# Reshaping a minibinder against a bacterial monooxygenase

The surface we are covering is a mostly helical patch on a putative antibiotic biosynthesis monooxygenase from bacteria, where nonpolar side chains lie among charged ones. Our binder has 67 residues and meets it with its second and third helices. Every structure and outcome here is a computed prediction, unconfirmed by experiment.

The target: MIVMIVVRITLNVRAEKQMELLQTLLSLIEPVKKEKGCKSYAIFCDIKDKNSFCIMEEWTTQKDLNRHLKSLRFGVLLGTKPLLQKPPIVRIHTKAGVQGMAAVEEARAQGGE

The starting binder: MSEKELKKALKKAKKEYKKAKKKAKRDGDKEELFKIAGDGWKLYGAFKDEKLREKAKKLAMKVLKLI

Here is the predicted structure of the unmutated complex.
């Protein structure tokens, strides 16, 4: 199957909250990987900056990504904002170009399916 | 939201946790656990009182262990 969409999420955690964020993100890996259309869900931490985390996601279709963005699992990620130094930075790469957090907010405002 | 309303929300989330834990064990349905974990982090961010912030954090972390 072809990966059509790549999502990169940058999380800059507050000092002394690295373990709370890490445990939250680790709990999401298997549930998200089971979602329809998820081809990859991986978490990275900068070796030289323990406060810098990155989530890399790969999705087959926009429809499947939109369902994920509306999900309670993505809601948990957004709920971690109090653990962060600044809001999460989202980059969604499709054939049409790059989108940011505004696309996430729009998808979630459309309500559940 | 007032501190009183936030305390009420935390108490409600703890009650919902008990129900969600049983549902996850019974059916494997973990959707409510995700909701409670997210709510726990939001409450953690909203409380000014450190004891209440810690309770909200503990709830979120406890829920995450079941996911």

From the binder's second helix, Phe34 nestles among the target's Leu28, Pro31, Leu72, Arg73 and Val76. Binder Trp41 lies against target Glu20, Gly79, Thr80 and Leu83 and hydrogen-bonds to Thr24. Each step swaps residues in the binder and is compared with the incumbent, the best design so far.

## Lys35 to Ser, Gly45 to Ile, Met61 to Gln, Ile67 to Arg

Together, these swaps are predicted to reduce affinity sharply. In the incumbent, Lys35 rests on target Leu72, Met61 on target Glu20 and Gln23, and Ile67 on target Ser27, while Gly45 grazes target Pro82. The variant finds no reliable placement, so we cannot tell which swap hurts. The starting design stays.

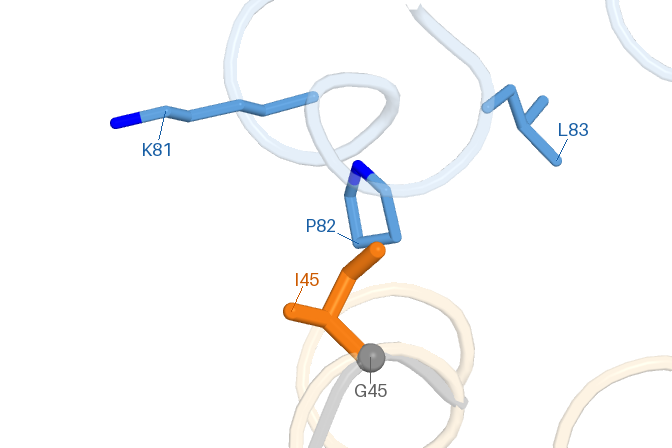
Gly45 to Ile, overlaid on the earlier pose near target Lys81, Pro82 and Leu83, with the old side chain gray, the new orange and target residues blue. In every panel, a dashed line is a polar contact in that particular model; the description keeps to bonds found in a majority of the models.

## Lys35 to Ser, Met61 to Tyr

This variant's modelled binding falls far below the incumbent's. The short serine hardly reaches target Leu72. Tyr61 keeps methionine's partners and adds a hydrogen bond to target Gln23, but binder Trp41 loses target Gly79 and binder Tyr44 loses target Pro82. The ring may displace the binder, though serine could share the blame. We keep neither.

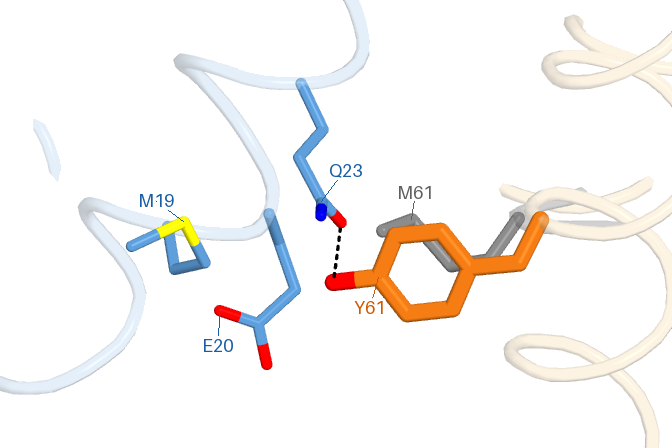
Met61 to Tyr, with target Met19, Glu20 and Gln23.

## Leu64 to Ile

The computed effect on binding is favorable. Leucine touches target Thr24 and Ser27, whereas isoleucine keeps only Thr24, so added contact is not the explanation. Branching nearer the backbone may simply fit this spot better. Ile64 joins the incumbent.

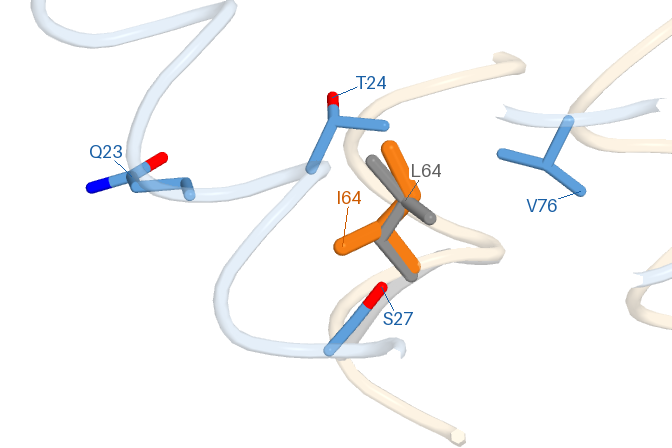
Leu64 to Ile, with target Gln23, Thr24, Ser27 and Val76.

## Ala37 to Leu, Leu66 to Ala

Set against the incumbent, this is a stronger predicted binder. Position 37 still meets target Val76, now with a larger nonpolar side chain that plausibly fills more space. Position 66 has no lasting target contact either way. Binder Lys42 takes over target Gly79 from Trp41, and binder Ile67 leaves target Ser27. We cannot divide the credit, and both swaps go forward.

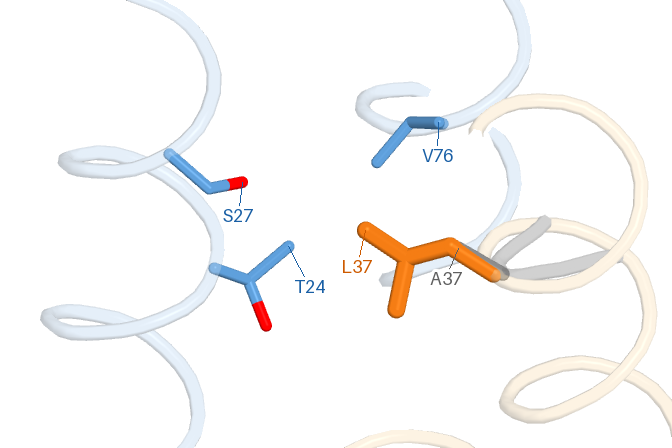
Ala37 to Leu, with target Thr24, Ser27 and Val76.

## Ala13 to Leu, Lys35 to Arg

Versus the incumbent, this is probably an equally good binder, as modelled. Position 13, in the first helix, stays clear of the target. Arginine leans on target Leu72 as lysine does, presumably through a similar hydrocarbon stem. The incumbent stands.

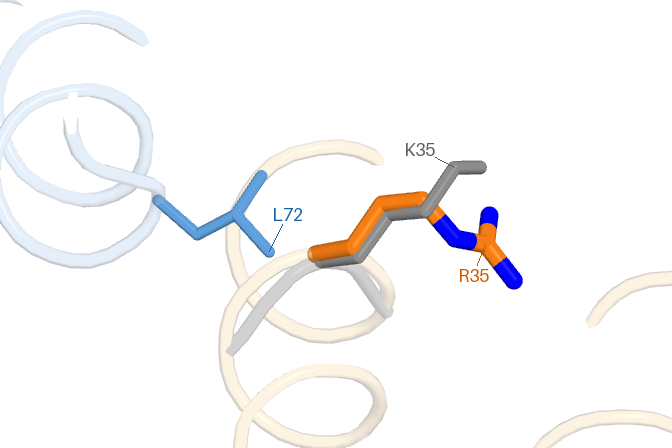
Lys35 to Arg, with target Leu72.

## Glu31 to Gln, Phe34 to Arg, Lys35 to Val, Tyr44 to Asp

These swaps appear highly detrimental to predicted binding. They remove Glu31's salt bridge to target Arg73, Tyr44's hydrogen bond to target Lys17, and Lys35's long reach toward target Leu72. They also put a charge in Phe34's largely nonpolar seat. No dependable pose emerges, any of these could contribute, and we discard the set.

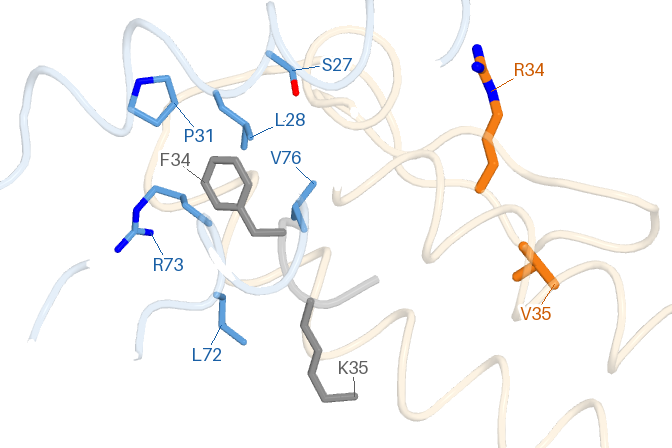
Phe34 to Arg and Lys35 to Val, overlaid on the earlier pose near target Leu28, Pro31, Leu72, Arg73 and Val76.

## Gly45 to Glu, Ile64 to Asp

In the modelled complex, this pair is strongly affinity-reducing. The incumbent's Ile64 sits against target Gln23 and Thr24, where aspartate could be costly to shield from water. Glutamate at 45 might also crowd target Pro82. With the variant's position uncertain, these remain inferences, and neither swap survives.

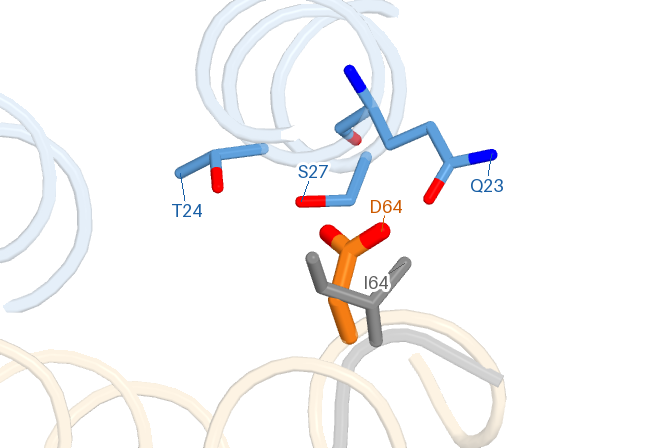
Ile64 to Asp, overlaid on the earlier pose near target Gln23, Thr24 and Ser27.

## Tyr44 to Leu

Here predicted binding parallels the incumbent's. Tyrosine hydrogen-bonds to target Lys17 and lies on Pro82 and Leu83, while leucine only brushes Lys17 and Pro82. Binder Lys57 also loses its proximity to the like-charged target Lys17, which may compensate. The hydrogen bond looks dispensable, but without a gain we keep Tyr44.

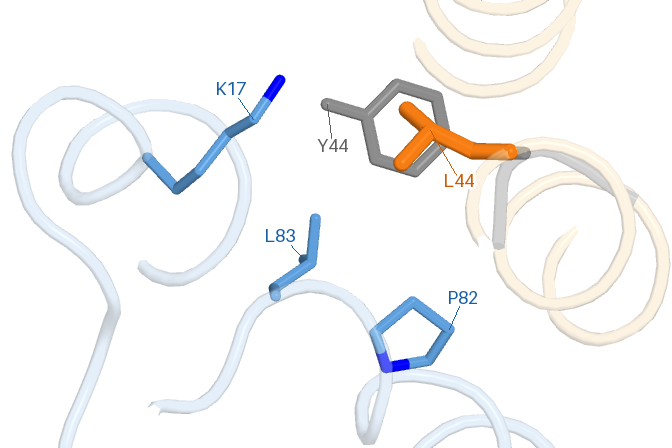
Tyr44 to Leu, with target Lys17, Pro82 and Leu83.

## Ala9 to Ile, Lys35 to Arg, Phe47 to Leu, Lys57 to Arg

The predicted effect of this set is favorable. Positions 9 and 47 make no sustained target contact. Arg35 keeps target Leu72, and Arg57 keeps both the salt bridge to target Glu20 and the nearness to target Lys17. Binder Tyr44 gives up target Pro82. These contacts do not explain the gain, which might arise within the binder's own fold. All four swaps enter the incumbent.

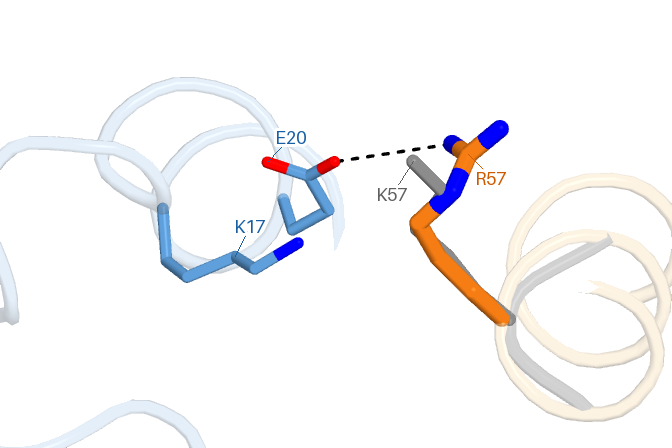
Lys57 to Arg, with target Lys17 and Glu20.

## Glu31 to Gln, Gly45 to Pro

Beside the incumbent, this variant is a far weaker predicted binder. Glutamine has roughly glutamate's shape but lacks the charge that pairs with target Arg73. Proline, placed where glycine skims target Pro82, could distort the second helix. Either might explain why the model cannot settle on a pose, and both are dropped.

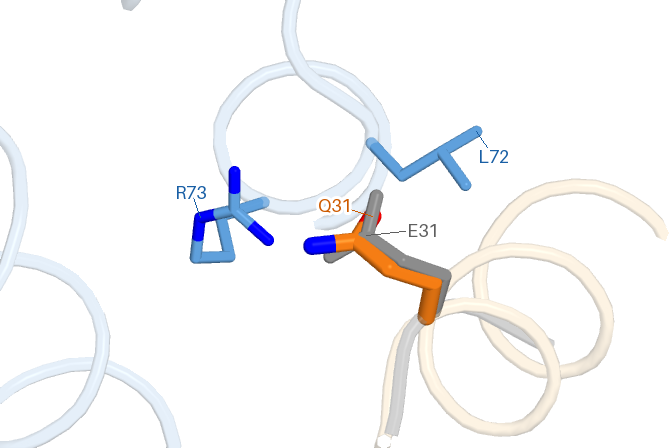
Glu31 to Gln, overlaid on the earlier pose near target Leu72 and Arg73.

## Glu31 to Gln, Arg35 to Met, Lys42 to Ile, Tyr44 to Phe

Relative to the incumbent, this is probably much the weaker binder in the model. The charge facing target Arg73 goes again, as does the hydroxyl that bonds to target Lys17. Nonpolar residues replace the basic ones on target Leu72 and Gly79. There is no trustworthy pose to inspect, but the recurrence of Gln31 draws suspicion. The incumbent holds.

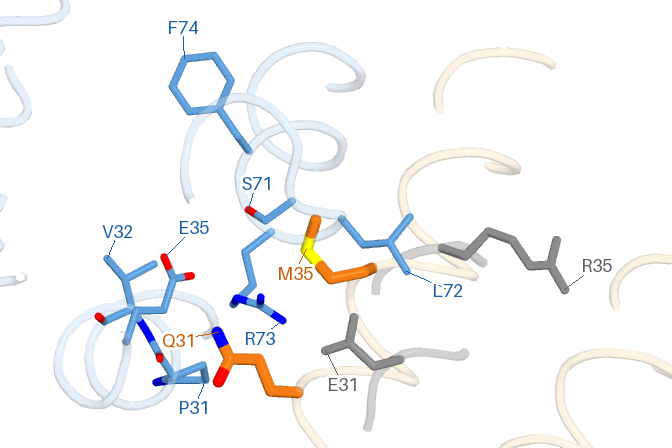
Arg35 to Met and Glu31 to Gln, overlaid on the earlier pose near target Pro31, Leu72 and Arg73.

## Glu31 to Lys, Phe34 to Tyr, Leu37 to Phe, Lys42 to Tyr

This combination looks very harmful to computed binding. Lys31 still touches target Leu72 but cannot pair with Arg73. Of phenylalanine's partners, Tyr34 retains only target Leu72 and Val76. Phe37 extends beyond target Val76 to Thr24 and Thr80, just as binder Trp41 loses its hold on both, which suggests competition for space. Tyr42 trades target Gly79 for a glancing touch on Pro82. We carry none forward.

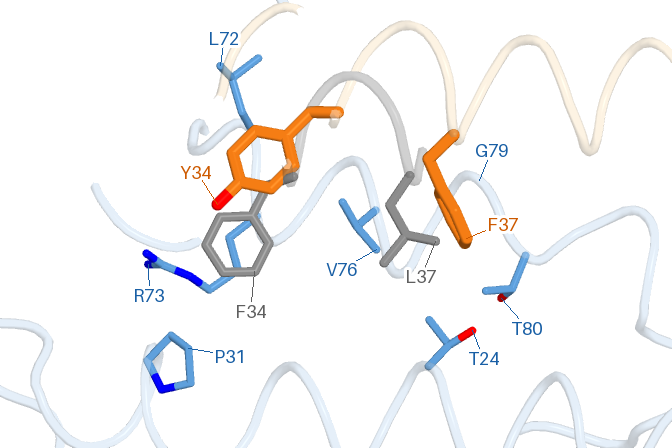
Phe34 to Tyr and Leu37 to Phe, with target Thr24, Pro31, Leu72, Arg73, Val76 and Thr80.

## Leu37 to Ala, Met61 to Phe

For the complex, these swaps bring a large predicted loss of affinity. Alanine now scarcely meets target Val76. Phe61 adds target Met19 to methionine's partners, Glu20 and Gln23, and binder Ile67 regains target Ser27, so a wider footprint is no guarantee. Lost filling at 37, a rigid ring at 61, or both may be responsible. Leu37 and Met61 stay.

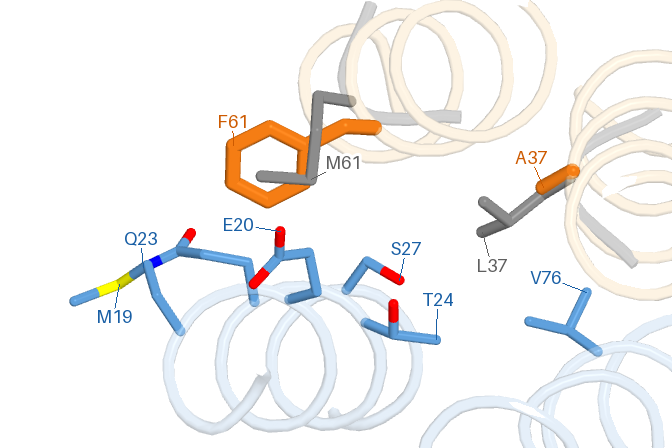
Met61 to Phe and Leu37 to Ala, with target Met19, Glu20, Gln23 and Val76.

## Arg35 to Leu

Modelled binding keeps pace with the incumbent's. Leucine rests on target Leu72 just as arginine does, suggesting that this position supplies hydrocarbon contact and has little need of a charge. We retain Arg35.

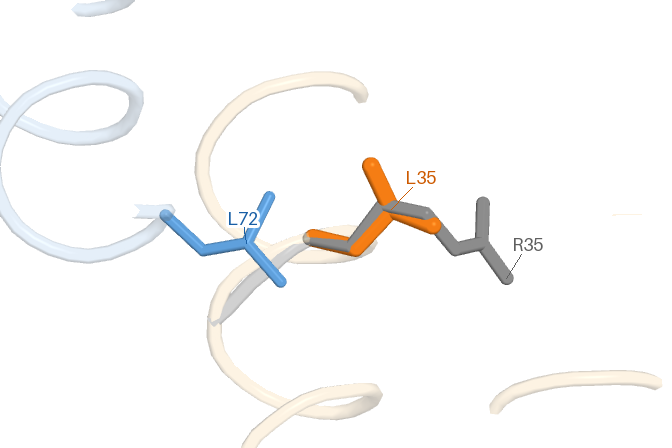
Arg35 to Leu, with target Leu72.

## Glu31 to Trp, Leu37 to Tyr

The computed effect is heavily unfavorable. Large rings replace both the acid paired with target Arg73 and the leucine on target Val76. The model offers no convincing arrangement, so crowding and the lost charge are both candidates. The incumbent is unchanged.

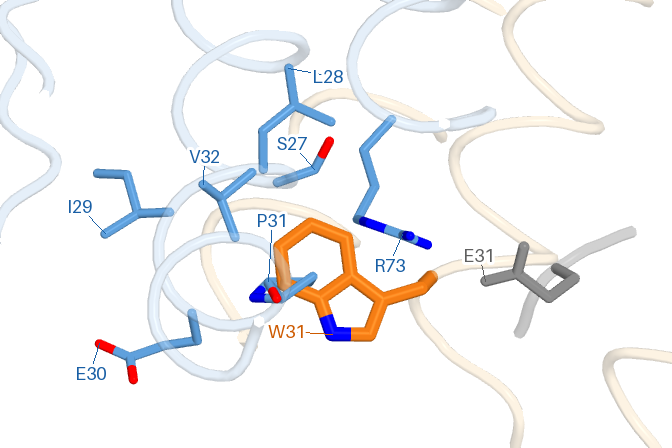
Glu31 to Trp, overlaid on the earlier pose near target Leu28, Pro31 and Arg73.

## Arg57 to Ala

Compared with the incumbent, this is an equivalent predicted binder. Alanine gives up the salt bridge to target Glu20, but also escapes the like charge of target Lys17, and binder Tyr44 recovers target Pro82. Attraction and repulsion may roughly cancel here. Arg57 remains.

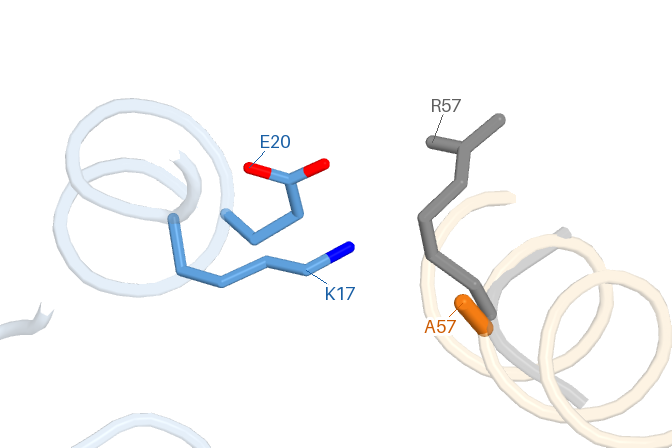
Arg57 to Ala, with target Lys17 and Glu20.

## Glu31 to Asn, Arg35 to Met, Gly38 to Tyr, Tyr44 to Arg

Against the incumbent, the model makes this very likely the weaker binder, and by a wide margin. Gly38 lies just off target Gly75, Val76 and Gly79, probably leaving little room for tyrosine. Asn31 cannot form the salt bridge to target Arg73, and Arg44 would bring positive charge toward target Lys17. Lacking a credible pose, we cannot separate these effects from that of Met35. All are set aside.

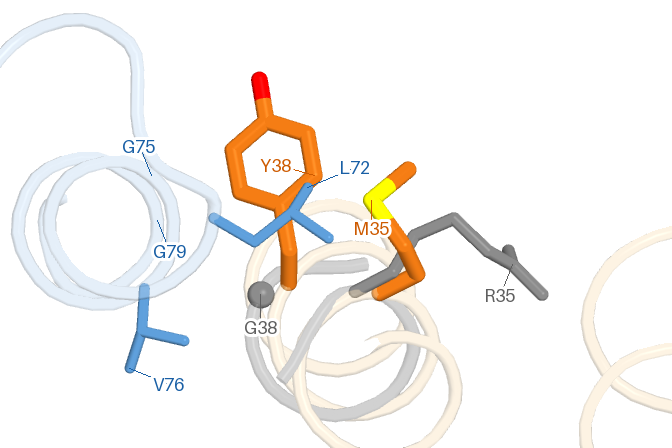
Gly38 to Tyr and Arg35 to Met, overlaid on the earlier pose near target Leu72, Gly75, Val76 and Gly79.

## Glu31 to Leu

This swap alone appears severely detrimental to predicted binding. Glutamate touches target Leu72 and pairs with Arg73, but the leucine variant adopts a different pose, with position 31 against target Lys17 and Pro82. We can infer that the acid helps orient the binder, which fits the poor showing of every variant that replaces it. Glu31 stays.

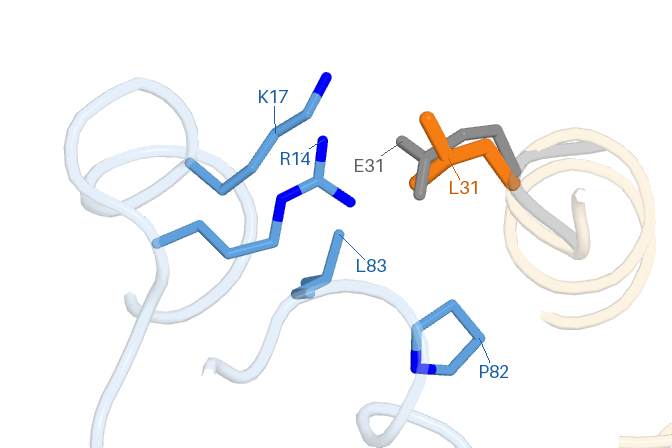
Glu31 to Leu, with the old binder overlaid on the new pose near target Arg14, Lys17, Pro82 and Leu83.

## What this target wants from a binder

The best design carries Ala9 to Ile, Lys35 to Arg, Ala37 to Leu, Phe47 to Leu, Lys57 to Arg, Leu64 to Ile and Leu66 to Ala. It is predicted to bind far better than the start, through a confidently modelled interface.

Its sequence: MSEKELKKILKKAKKEYKKAKKKAKRDGDKEELFRILGDGWKLYGALKDEKLREKARKLAMKVIKAI

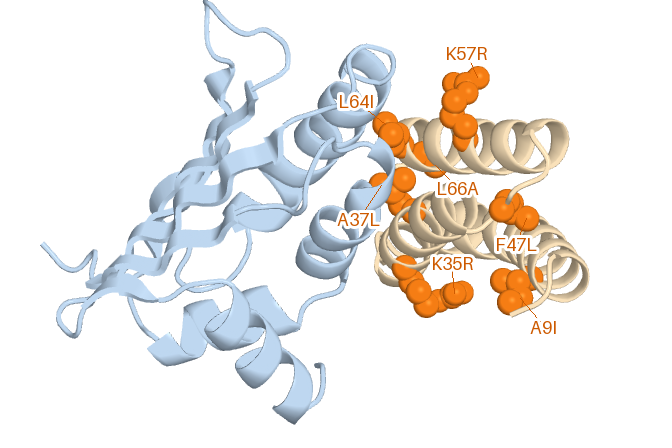
The final complex, with the target pale blue, the binder pale orange and side chains that differ from the start as orange spheres.

The predictions favor glutamate at binder position 31, facing target Arg73. They favor isoleucine over leucine at 64, beside target Gln23 and Thr24. Phe34 and Trp41 supply broad aromatic contact, although Phe34 is only ever swapped in company and Trp41 never. On evidence from combined swaps, the model prefers a mid-sized nonpolar residue at 37, against target Val76, and flexible methionine at 61.

There is latitude elsewhere. Binder position 35 accepts lysine, arginine or leucine on target Leu72, position 44 accepts leucine, and the salt bridge from 57 can go at little predicted cost.

Above all, the predictions argue against losing the acid at 31. More tentatively, since these swaps never come alone, they discourage rings at 37 or 61, a charge at 34 or 64, and replacing the binder's glycines at 38 and 45, where its helix runs close to the target.